# An antibody against the helical face of a tail assembly chaperone

A surface built from helices can present nonpolar side chains, amides and charges within a few turns of one another. A binder has to cover the nonpolar parts while leaving the polar groups either hydrogen-bonded or open to water. This was the problem that a tail assembly chaperone from Burkholderiaceae posed for an antibody Fv.

Target sequence: MNSTVTIGGRTLPVPPASLKSIKRWLKAQQEYLDGSAEYLGELSEFIGATLTRERGGTPDLDRDWLDDVLDVTTIPVVLRAINTAGRIESGEGDQAQSTSTGTSSTPT

Starting design: VH: EVQLLESGGGVVQPGGSLRLSCAASGFTFSDLVMNWVRQAPGRGLEWVSAINDLIDSTYYADSVKGRFTISRDNSKNTLYLQMNSLRAEDTAVYYCAKGPDKPDPLRPLLPLHYWGQGTLVTVSS VL: DIVMTQSPLSLPVTPGEPASISCRSSQSVEKLFLGTFLDWYLQKPGQSPQLLIYLASERASGVPDRFSGSGSGTDFTLKISRVEAEDVGVYYCMQSRSSLMTFGQGTRLEIK

Predicted complex (target, then binder):
Amino acid sequence: MNSTVTIGGRTLPVPPASLKSIKRWLKAQQEYLDGSAEYLGELSEFIGATLTRERGGTPDLDRDWLDDVLDVTTIPVVLRAINTAGRIESGEGDQAQSTSTGTSSTPT
Amino acid sequence: EVQLLESGGGVVQPGGSLRLSCAASGFTFSDLVMNWVRQAPGRGLEWVSAINDLIDSTYYADSVKGRFTISRDNSKNTLYLQMNSLRAEDTAVYYCAKGPDKPDPLRPLLPLHYWGQGTLVTVSS
Amino acid sequence: DIVMTQSPLSLPVTPGEPASISCRSSQSVEKLFLGTFLDWYLQKPGQSPQLLIYLASERASGVPDRFSGSGSGTDFTLKISRVEAEDVGVYYCMQSRSSLMTFGQGTRLEIK
Repeated sequence: MNSTVTIGGRTLPVPPASLKSIKRWLKAQQEYLDGSAEYLGELSEFIGATLTRERGGTPDLDRDWLDDVLDVTTIPVVLRAINTAGRIESGEGDQAQSTSTGTSSTPT
Repeated sequence: EVQLLESGGGVVQPGGSLRLSCAASGFTFSDLVMNWVRQAPGRGLEWVSAINDLIDSTYYADSVKGRFTISRDNSKNTLYLQMNSLRAEDTAVYYCAKGPDKPDPLRPLLPLHYWGQGTLVTVSS
Repeated sequence: DIVMTQSPLSLPVTPGEPASISCRSSQSVEKLFLGTFLDWYLQKPGQSPQLLIYLASERASGVPDRFSGSGSGTDFTLKISRVEAEDVGVYYCMQSRSSLMTFGQGTRLEIK
């Protein structure tokens, strides 16, 4: 089950991001200031790599077109869709749990 | 089901050392960020340290930097906190905490979804 | 470091009435395109903390809908629409925008 996003007049399937893309994007967030050219370049690459995934994405999606339609209004929508795709697949990612009693713990 | 169990707390003199452990179970490949949070008796929560194994990064609060070392052994599913040069103000219950079971593509550090029961460290003369 | 300041520090409430807790950060906890990295936790008496709200306004799984979070930039609010006896405890906000996560000093909610 994939989420979808509508940008630039097209509705695109949104697969979960790959581990490779997540690692790269998390490192970029540590290296570059918000809104720098490097930050924006890495953000574009993260979105592009995700939306063009063979499994669940659109492998032949035009990356120049994608860069044209990504802007301050569409980027948050796409990122939310990518995050939602990961949560739907997992089913457990945002549950709050403050106790571990009733589990296989052994006091020392 | 995620379980976190801290151990290794105890009484130690100022200047001493102590190693805390957090045994984790119920997940194998899903949690790549682990944390230590402490709470002095009658006081509020203080974040101490985090490790994001996915990007090989460790983080420390200024109050412990240079004295504490966070590490993990993925083959034993265990998080560690090596505490050196301990001071009276390090007296606290130490919690192990983690984020969600899957990497979050939007954040290198995550909300603390799961908490252990804590282990008490007392530093006194 | 981003300093988190809560008010009030003590909040006596009559059961069934609303409650509101404020959290202010010394710097913006928003990250461009990624959201607002402000979380709320509750520590009930004798228990470990539990996550209530993340990304300023998203309820964690299993959290009743009487809890809501709002705010942006540096000013945030946790609201409880109708306080119940089980809501007693200390509420903490926390920012995770920077590599140094920081908690507020806590707000003790009590039944009067």

All structures here were modeled, and every effect on binding was predicted from them rather than measured. The prefixes H: and L: mark the antibody's heavy and light chains, each numbered sequentially; target residues have no prefix.

In the starting model, CDR-H2 lay along the helix running from Leu19 to Gln30, while CDR-H3 reached from that helix to Phe46, Leu79 and Asn83. L:Phe33 sat among Leu43, Val72, Ile75 and Pro76, and L:Arg97 paired with Asp34. Each round mutated the template, the best design so far, and was compared with it.

## CDR-H3 and CDR-H2 around Leu26 and Gln30

Round 1 combined H:R107K and H:P108T in CDR-H3. H:Arg107 had only grazed Leu26 and Gln29, whereas H:Pro108 had rested against Leu26. The pair ranked about level with the template and was not kept. Lysine and threonine each made only glancing contact with Leu26 and Gln29, which suggested that the proline's packing had contributed little.

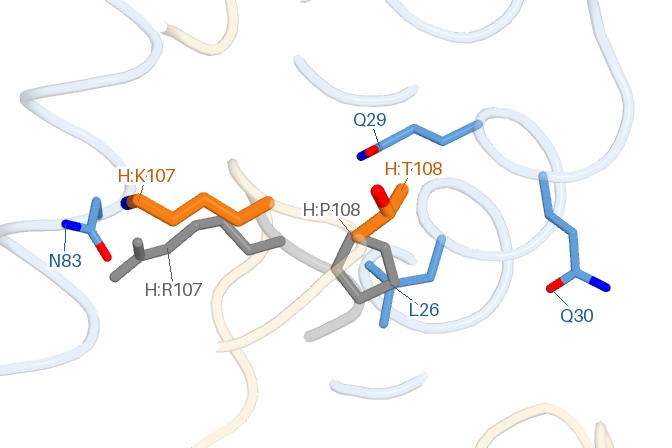
H:R107K and H:P108T beside Leu26, Gln29, Gln30 and Asn83, with old side chains in gray, new ones in orange and target residues in blue. The close-ups each come from a single predicted structure, whose polar contacts are dashed; the text follows the consensus of the predictions, so the two can differ.

Round 2 introduced H:P105Y. The proline had lain against Phe46, its backbone hydrogen-bonded to Trp25. Predicted affinity hardly changed, and the template stayed. The tyrosine met Ile22 and Gly86 and made a backbone hydrogen bond to Asn83. Elsewhere, L:Leu32 gained packing against Tyr39, while CDR-H2 lost contacts with Lys23, Lys27 and Gln30, so gains and losses may have canceled.

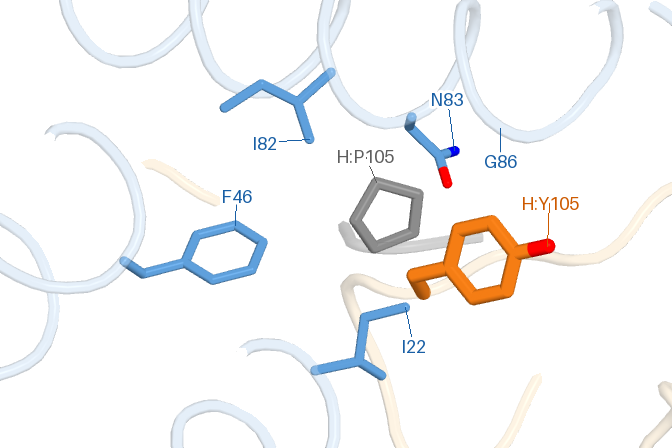
H:P105Y with Ile22, Phe46, Asn83 and Gly86.

In round 3, H:Y59M replaced a CDR-H2 tyrosine that had hydrogen-bonded to Gln30. The variant ranked neither higher nor lower and was set aside. Methionine found no lasting contact with the target. The bond appeared dispensable, perhaps because H:Ser57 also offered Gln30 a partner.

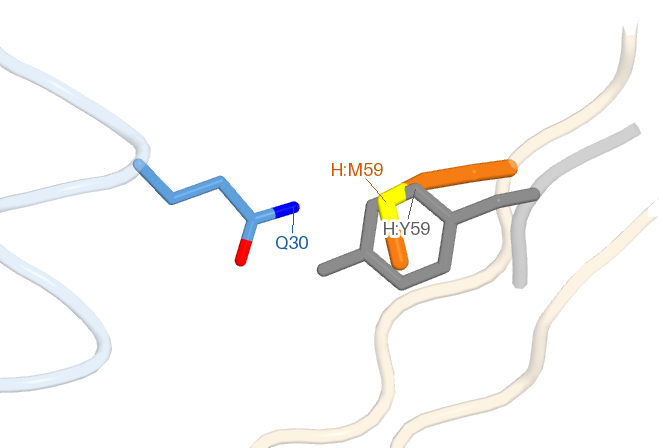
H:Y59M next to Gln30.

Round 4 made the single mutation H:P108L, removing the proline that had rested on Leu26. Predicted affinity increased, and this design became the template. Leucine kept the Leu26 contact and extended across Gln29 and Gln30. Glutamine has a nonpolar stem beneath its amide, so these residues could plausibly form a continuous packing surface, one that leucine spanned and that proline and threonine were too short to cover.

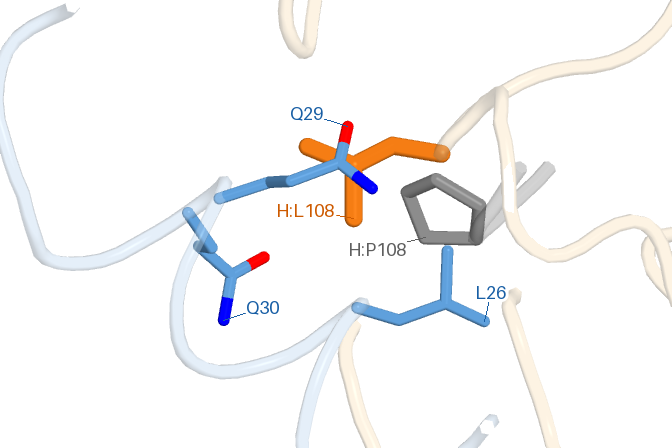
H:P108L with Leu26, Gln29 and Gln30.

Round 5 paired H:I55V with H:L108R. The CDR-H2 isoleucine had touched Lys23, Leu26 and Lys27, and the leucine had covered Leu26, Gln29 and Gln30. The variant was predicted to bind more weakly and was dropped. Valine no longer reached Lys23, arginine held only Leu26 and Gln30, and H:Tyr59 lost its packing on Gln30. The thinner coverage of the helix probably outweighed a new salt bridge between L:Glu58 and Arg80, although neither mutation could be blamed alone.

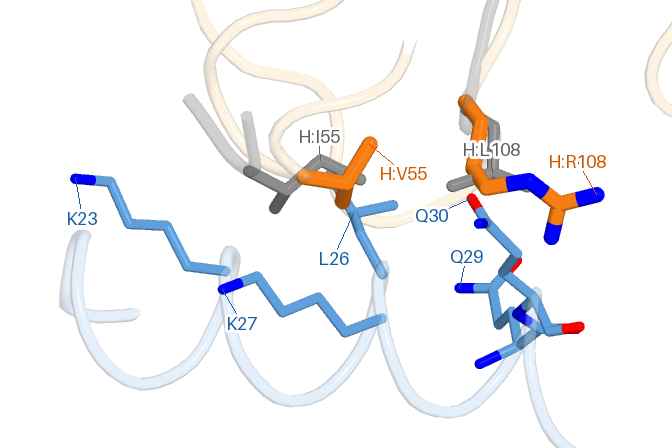
H:I55V and H:L108R with Lys23, Leu26, Lys27, Gln29 and Gln30.

## The patch at Leu19, Ile22 and Lys23

Round 6 joined H:L54Y to H:P105Y. H:Leu54 had contacted Leu19 and Lys23; in this template, H:Pro105 lay against Ile22 and Phe46, with backbone hydrogen bonds to Trp25 and Gln29. The ranking was essentially unchanged, and neither mutation was retained. H:Tyr54 settled on Leu26, H:Tyr105 kept only Ile22, and a salt bridge from L:Lys31 to Asp34 disappeared. The contacts did not explain why these losses cost so little.

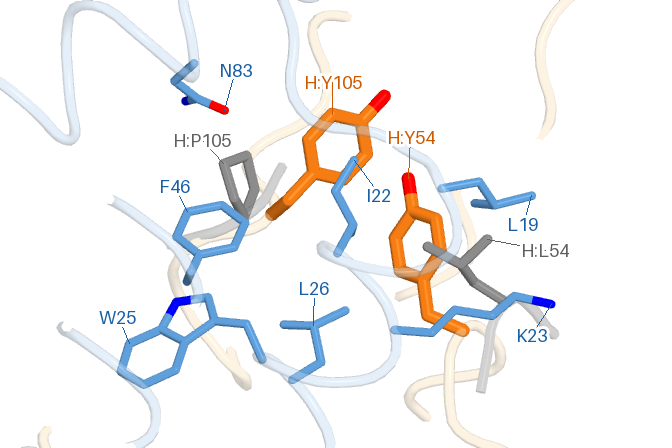
H:L54Y and H:P105Y among Leu19, Ile22, Lys23, Trp25, Leu26 and Phe46.

Round 7 brought H:L54N together with H:P103A. The leucine had packed against Leu19 and Lys23, while the CDR-H3 proline had just brushed Leu19 and Ile22. The pair was predicted to destabilize the complex, so the template stood. Asparagine retained only Lys23, alanine made no persistent contact, and the bridge from L:Lys31 to Asp34 was again lost. Since round 6 had tolerated losing that bridge, a likelier cause was the reduced nonpolar bulk facing this end of the helix.

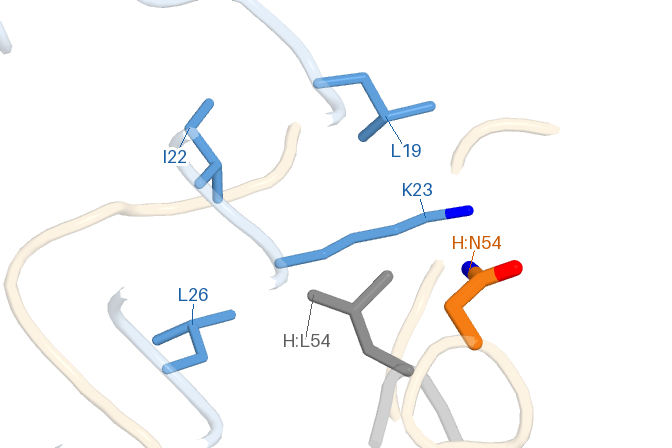
H:L54N with Leu19, Ile22, Lys23 and Leu26.

## The periphery and the Asp34 loop

Round 8 tested H:D31P in CDR-H1 and H:Y114N in CDR-H3, where neither original residue had been in steady contact with the target. Predicted affinity stayed about the same, and the template was unchanged. The replacements were equally detached, consistent with a minor role for both positions in this template.

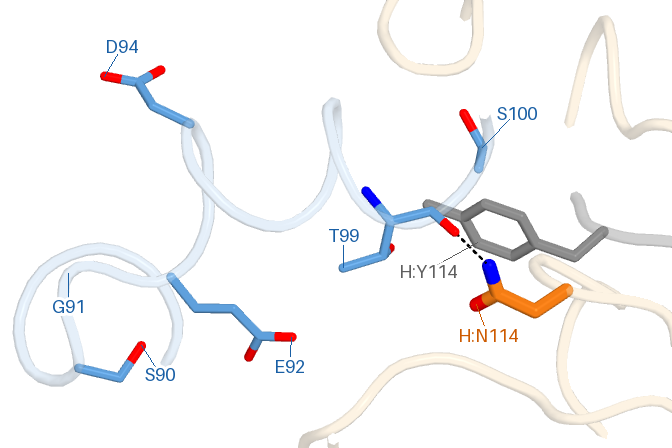
H:Y114N with Ser90, Gly91, Glu92 and Asp94.

Round 9 removed two charges through H:D104V and L:R97Y. The aspartate had skimmed Leu26, Asn83 and Arg87, and the CDR-L3 arginine had formed a salt bridge with Asp34. The design ranked alongside the template and was not adopted. Valine only grazed Asn83, as tyrosine did Asp34. H:Pro105 lost its backbone bonds and its Phe46 contact, but H:Leu106 took over Gln29 and Phe46, and H:Leu54 gained Leu26. This rearrangement may have offset the missing ion pair.

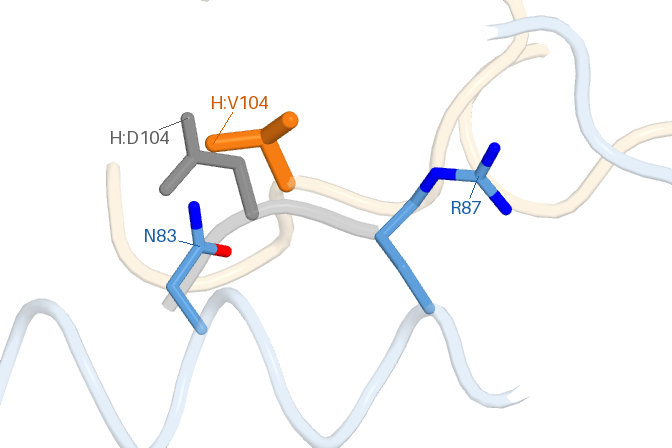
H:D104V near Asn83 and Arg87.

Round 10 altered CDR-L1 with L:K31R and L:F37M. The lysine had lain against Gln29 and Asp34 and formed a salt bridge with the latter; the phenylalanine had no stable target contact. The variant was predicted to bind more tightly, and both mutations entered the template. Arginine preserved the salt bridge and hydrogen-bonded to the backbone of Gln29, while methionine stayed off the target. A guanidinium group can serve a carboxylate and a backbone carbonyl at once, which offered a likely explanation, though the two mutations were never separated.

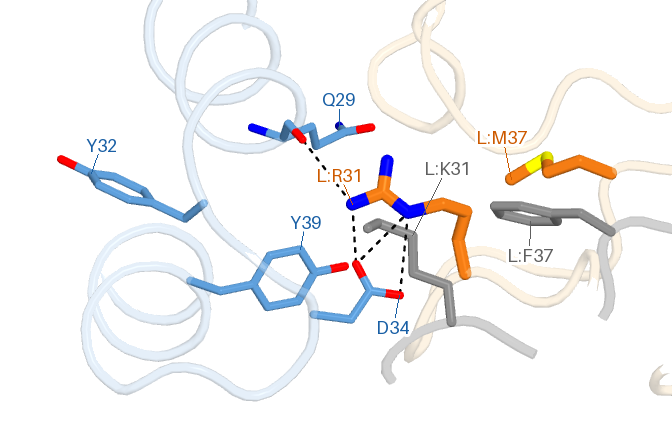
L:K31R and L:F37M with Gln29, Tyr32, Asp34 and Tyr39.

## The flanks of CDR-H3 and the target's C-terminal region

In round 11, H:H113Q replaced a histidine that had lightly touched Ala96, Gln97 and Ser98. The ranking barely moved, and histidine was retained. Glutamine made similarly faint contacts with Gln95 and Thr103, apparently exchanging one loose association for another.

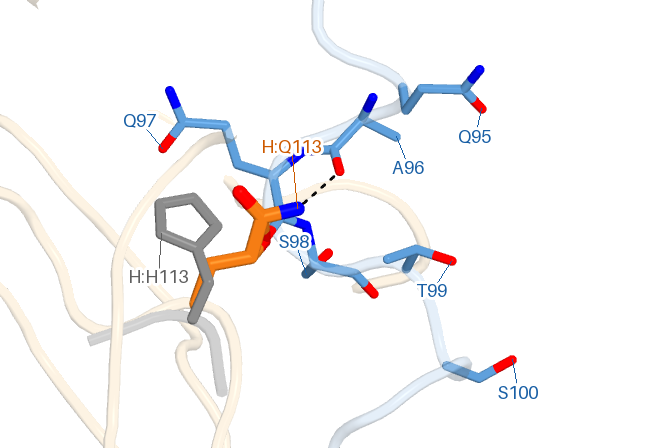
H:H113Q beside the target segment from Gln95 to Ser100.

Round 12 combined H:V33E in CDR-H1 with H:L109F in CDR-H3. Neither old side chain had engaged the target consistently. Together the mutations were predicted to stabilize the complex, and both were carried forward. The new residues made no steady target contact either, so direct interactions did not account for the gain. An effect on the shape or support of the loops was possible, but could not be assigned to either mutation.

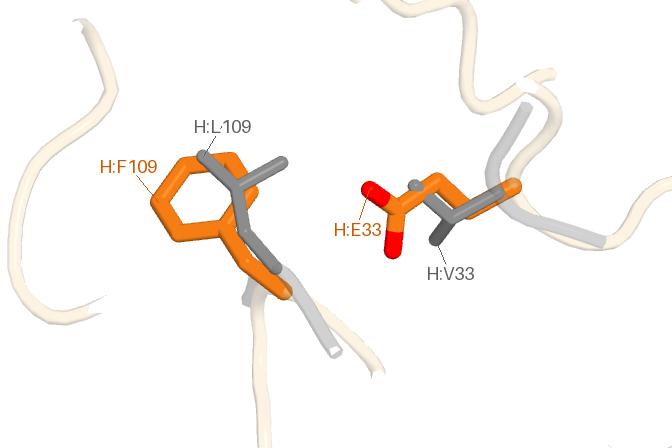
H:V33E and H:L109F, with no target residue near enough to be drawn.

Round 13 coupled H:L108Q to the framework mutation L:Y54D. The leucine had spanned Leu26, Gln29 and Gln30, and the tyrosine had made marginal contact with Arg87 and Asp94. Predicted affinity decreased, and the pair was discarded. Glutamine packed against Gln30 and hydrogen-bonded to it but gave up Leu26 and Gln29; aspartate had no lasting target contact. As in round 5, a polar replacement for H:Leu108 covered less of the helix, a plausible cause, although both rounds included a second mutation.

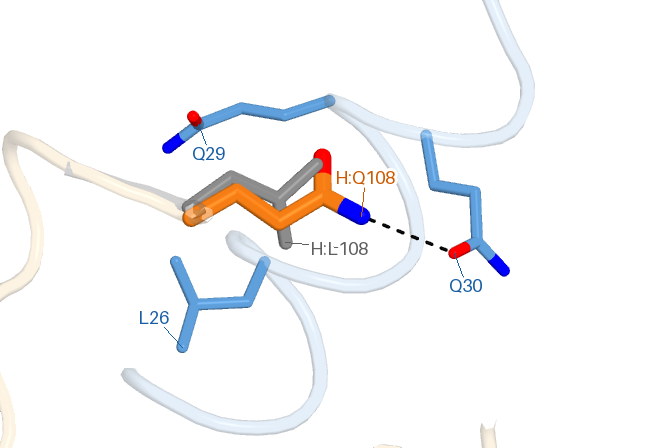
H:L108Q with Leu26, Gln29 and Gln30, the old binder superimposed on the new pose.

Round 14 placed H:P100L and H:R107Y in CDR-H3. The proline had no steady target contact, and the arginine had skirted Leu26 and Gln29. This design ranked lower, leaving the template in place. Leucine packed against Glu92, while tyrosine only brushed Leu26, Gln29 and Asn83. H:Pro105 gained Asn83 and H:Leu106 made a backbone bond to Trp25, but H:Pro105 lost its own bonds to Trp25 and Gln29, and H:Pro103 lost its packing on Ile22. H:Asp101 also came close to Glu92. Both the altered loop contacts and repulsion between these carboxylates may have contributed.

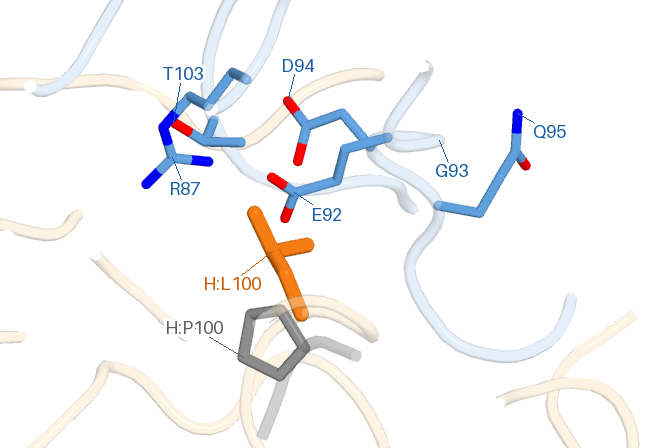
H:P100L with Arg87, Glu92, Gly93 and Asp94.

## The interface as a whole

The best design was the template from round 12, carrying H:V33E, H:P108L, H:L109F, L:K31R and L:F37M. It ranked far better than the starting design, and its interface was predicted with confidence. The pose had shifted in every round, so explanations based on individual contacts remained inferences.

Final design: VH: EVQLLESGGGVVQPGGSLRLSCAASGFTFSDLEMNWVRQAPGRGLEWVSAINDLIDSTYYADSVKGRFTISRDNSKNTLYLQMNSLRAEDTAVYYCAKGPDKPDPLRLFLPLHYWGQGTLVTVSS VL: DIVMTQSPLSLPVTPGEPASISCRSSQSVERLFLGTMLDWYLQKPGQSPQLLIYLASERASGVPDRFSGSGSGTDFTLKISRVEAEDVGVYYCMQSRSSLMTFGQGTRLEIK

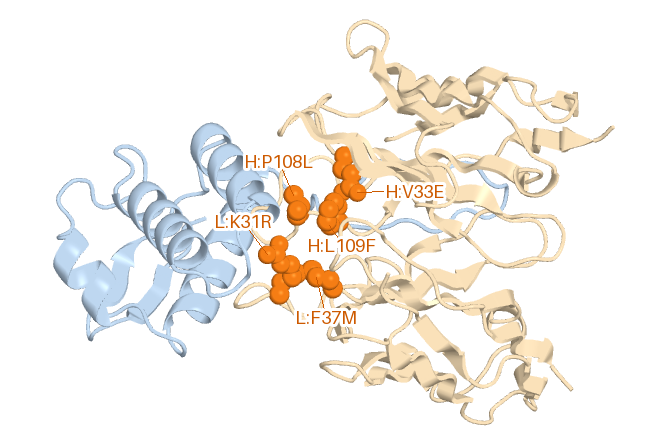
The final complex, with the target in pale blue, the binder in pale orange and side chains that differ from the start as orange spheres.

The predictions favored nonpolar coverage of the helix from Leu19 to Gln30. The clearest case was H:Leu108, an aliphatic side chain long enough to span Leu26, Gln29 and Gln30, accompanied by H:Leu54, H:Ile55 and H:Pro103. At the helix's edge they favored a design with a cationic hydrogen-bond donor, L:Arg31, linking Asp34 to the Gln29 backbone. H:Pro105 packed against Phe46 and offered its backbone to Trp25 and Gln29, though tyrosine was tolerated there. The aromatic L:Phe33 in its nonpolar cluster, along with L:Leu32, L:Leu34 and H:Leu106, also carried the modeled interface, but these were never varied. The polar contacts of H:Tyr59 and L:Arg97 appeared replaceable, whereas H:Glu33 and H:Phe109 were favored jointly without steady target contact.

The predictions disfavored combinations that put polar residues in place of H:Leu108 or H:Leu54, trimmed the neighboring nonpolar side chains, or rearranged CDR-H3 so that an acidic residue approached Glu92. A new hydrogen bond or salt bridge did not rescue designs that covered less of the helix.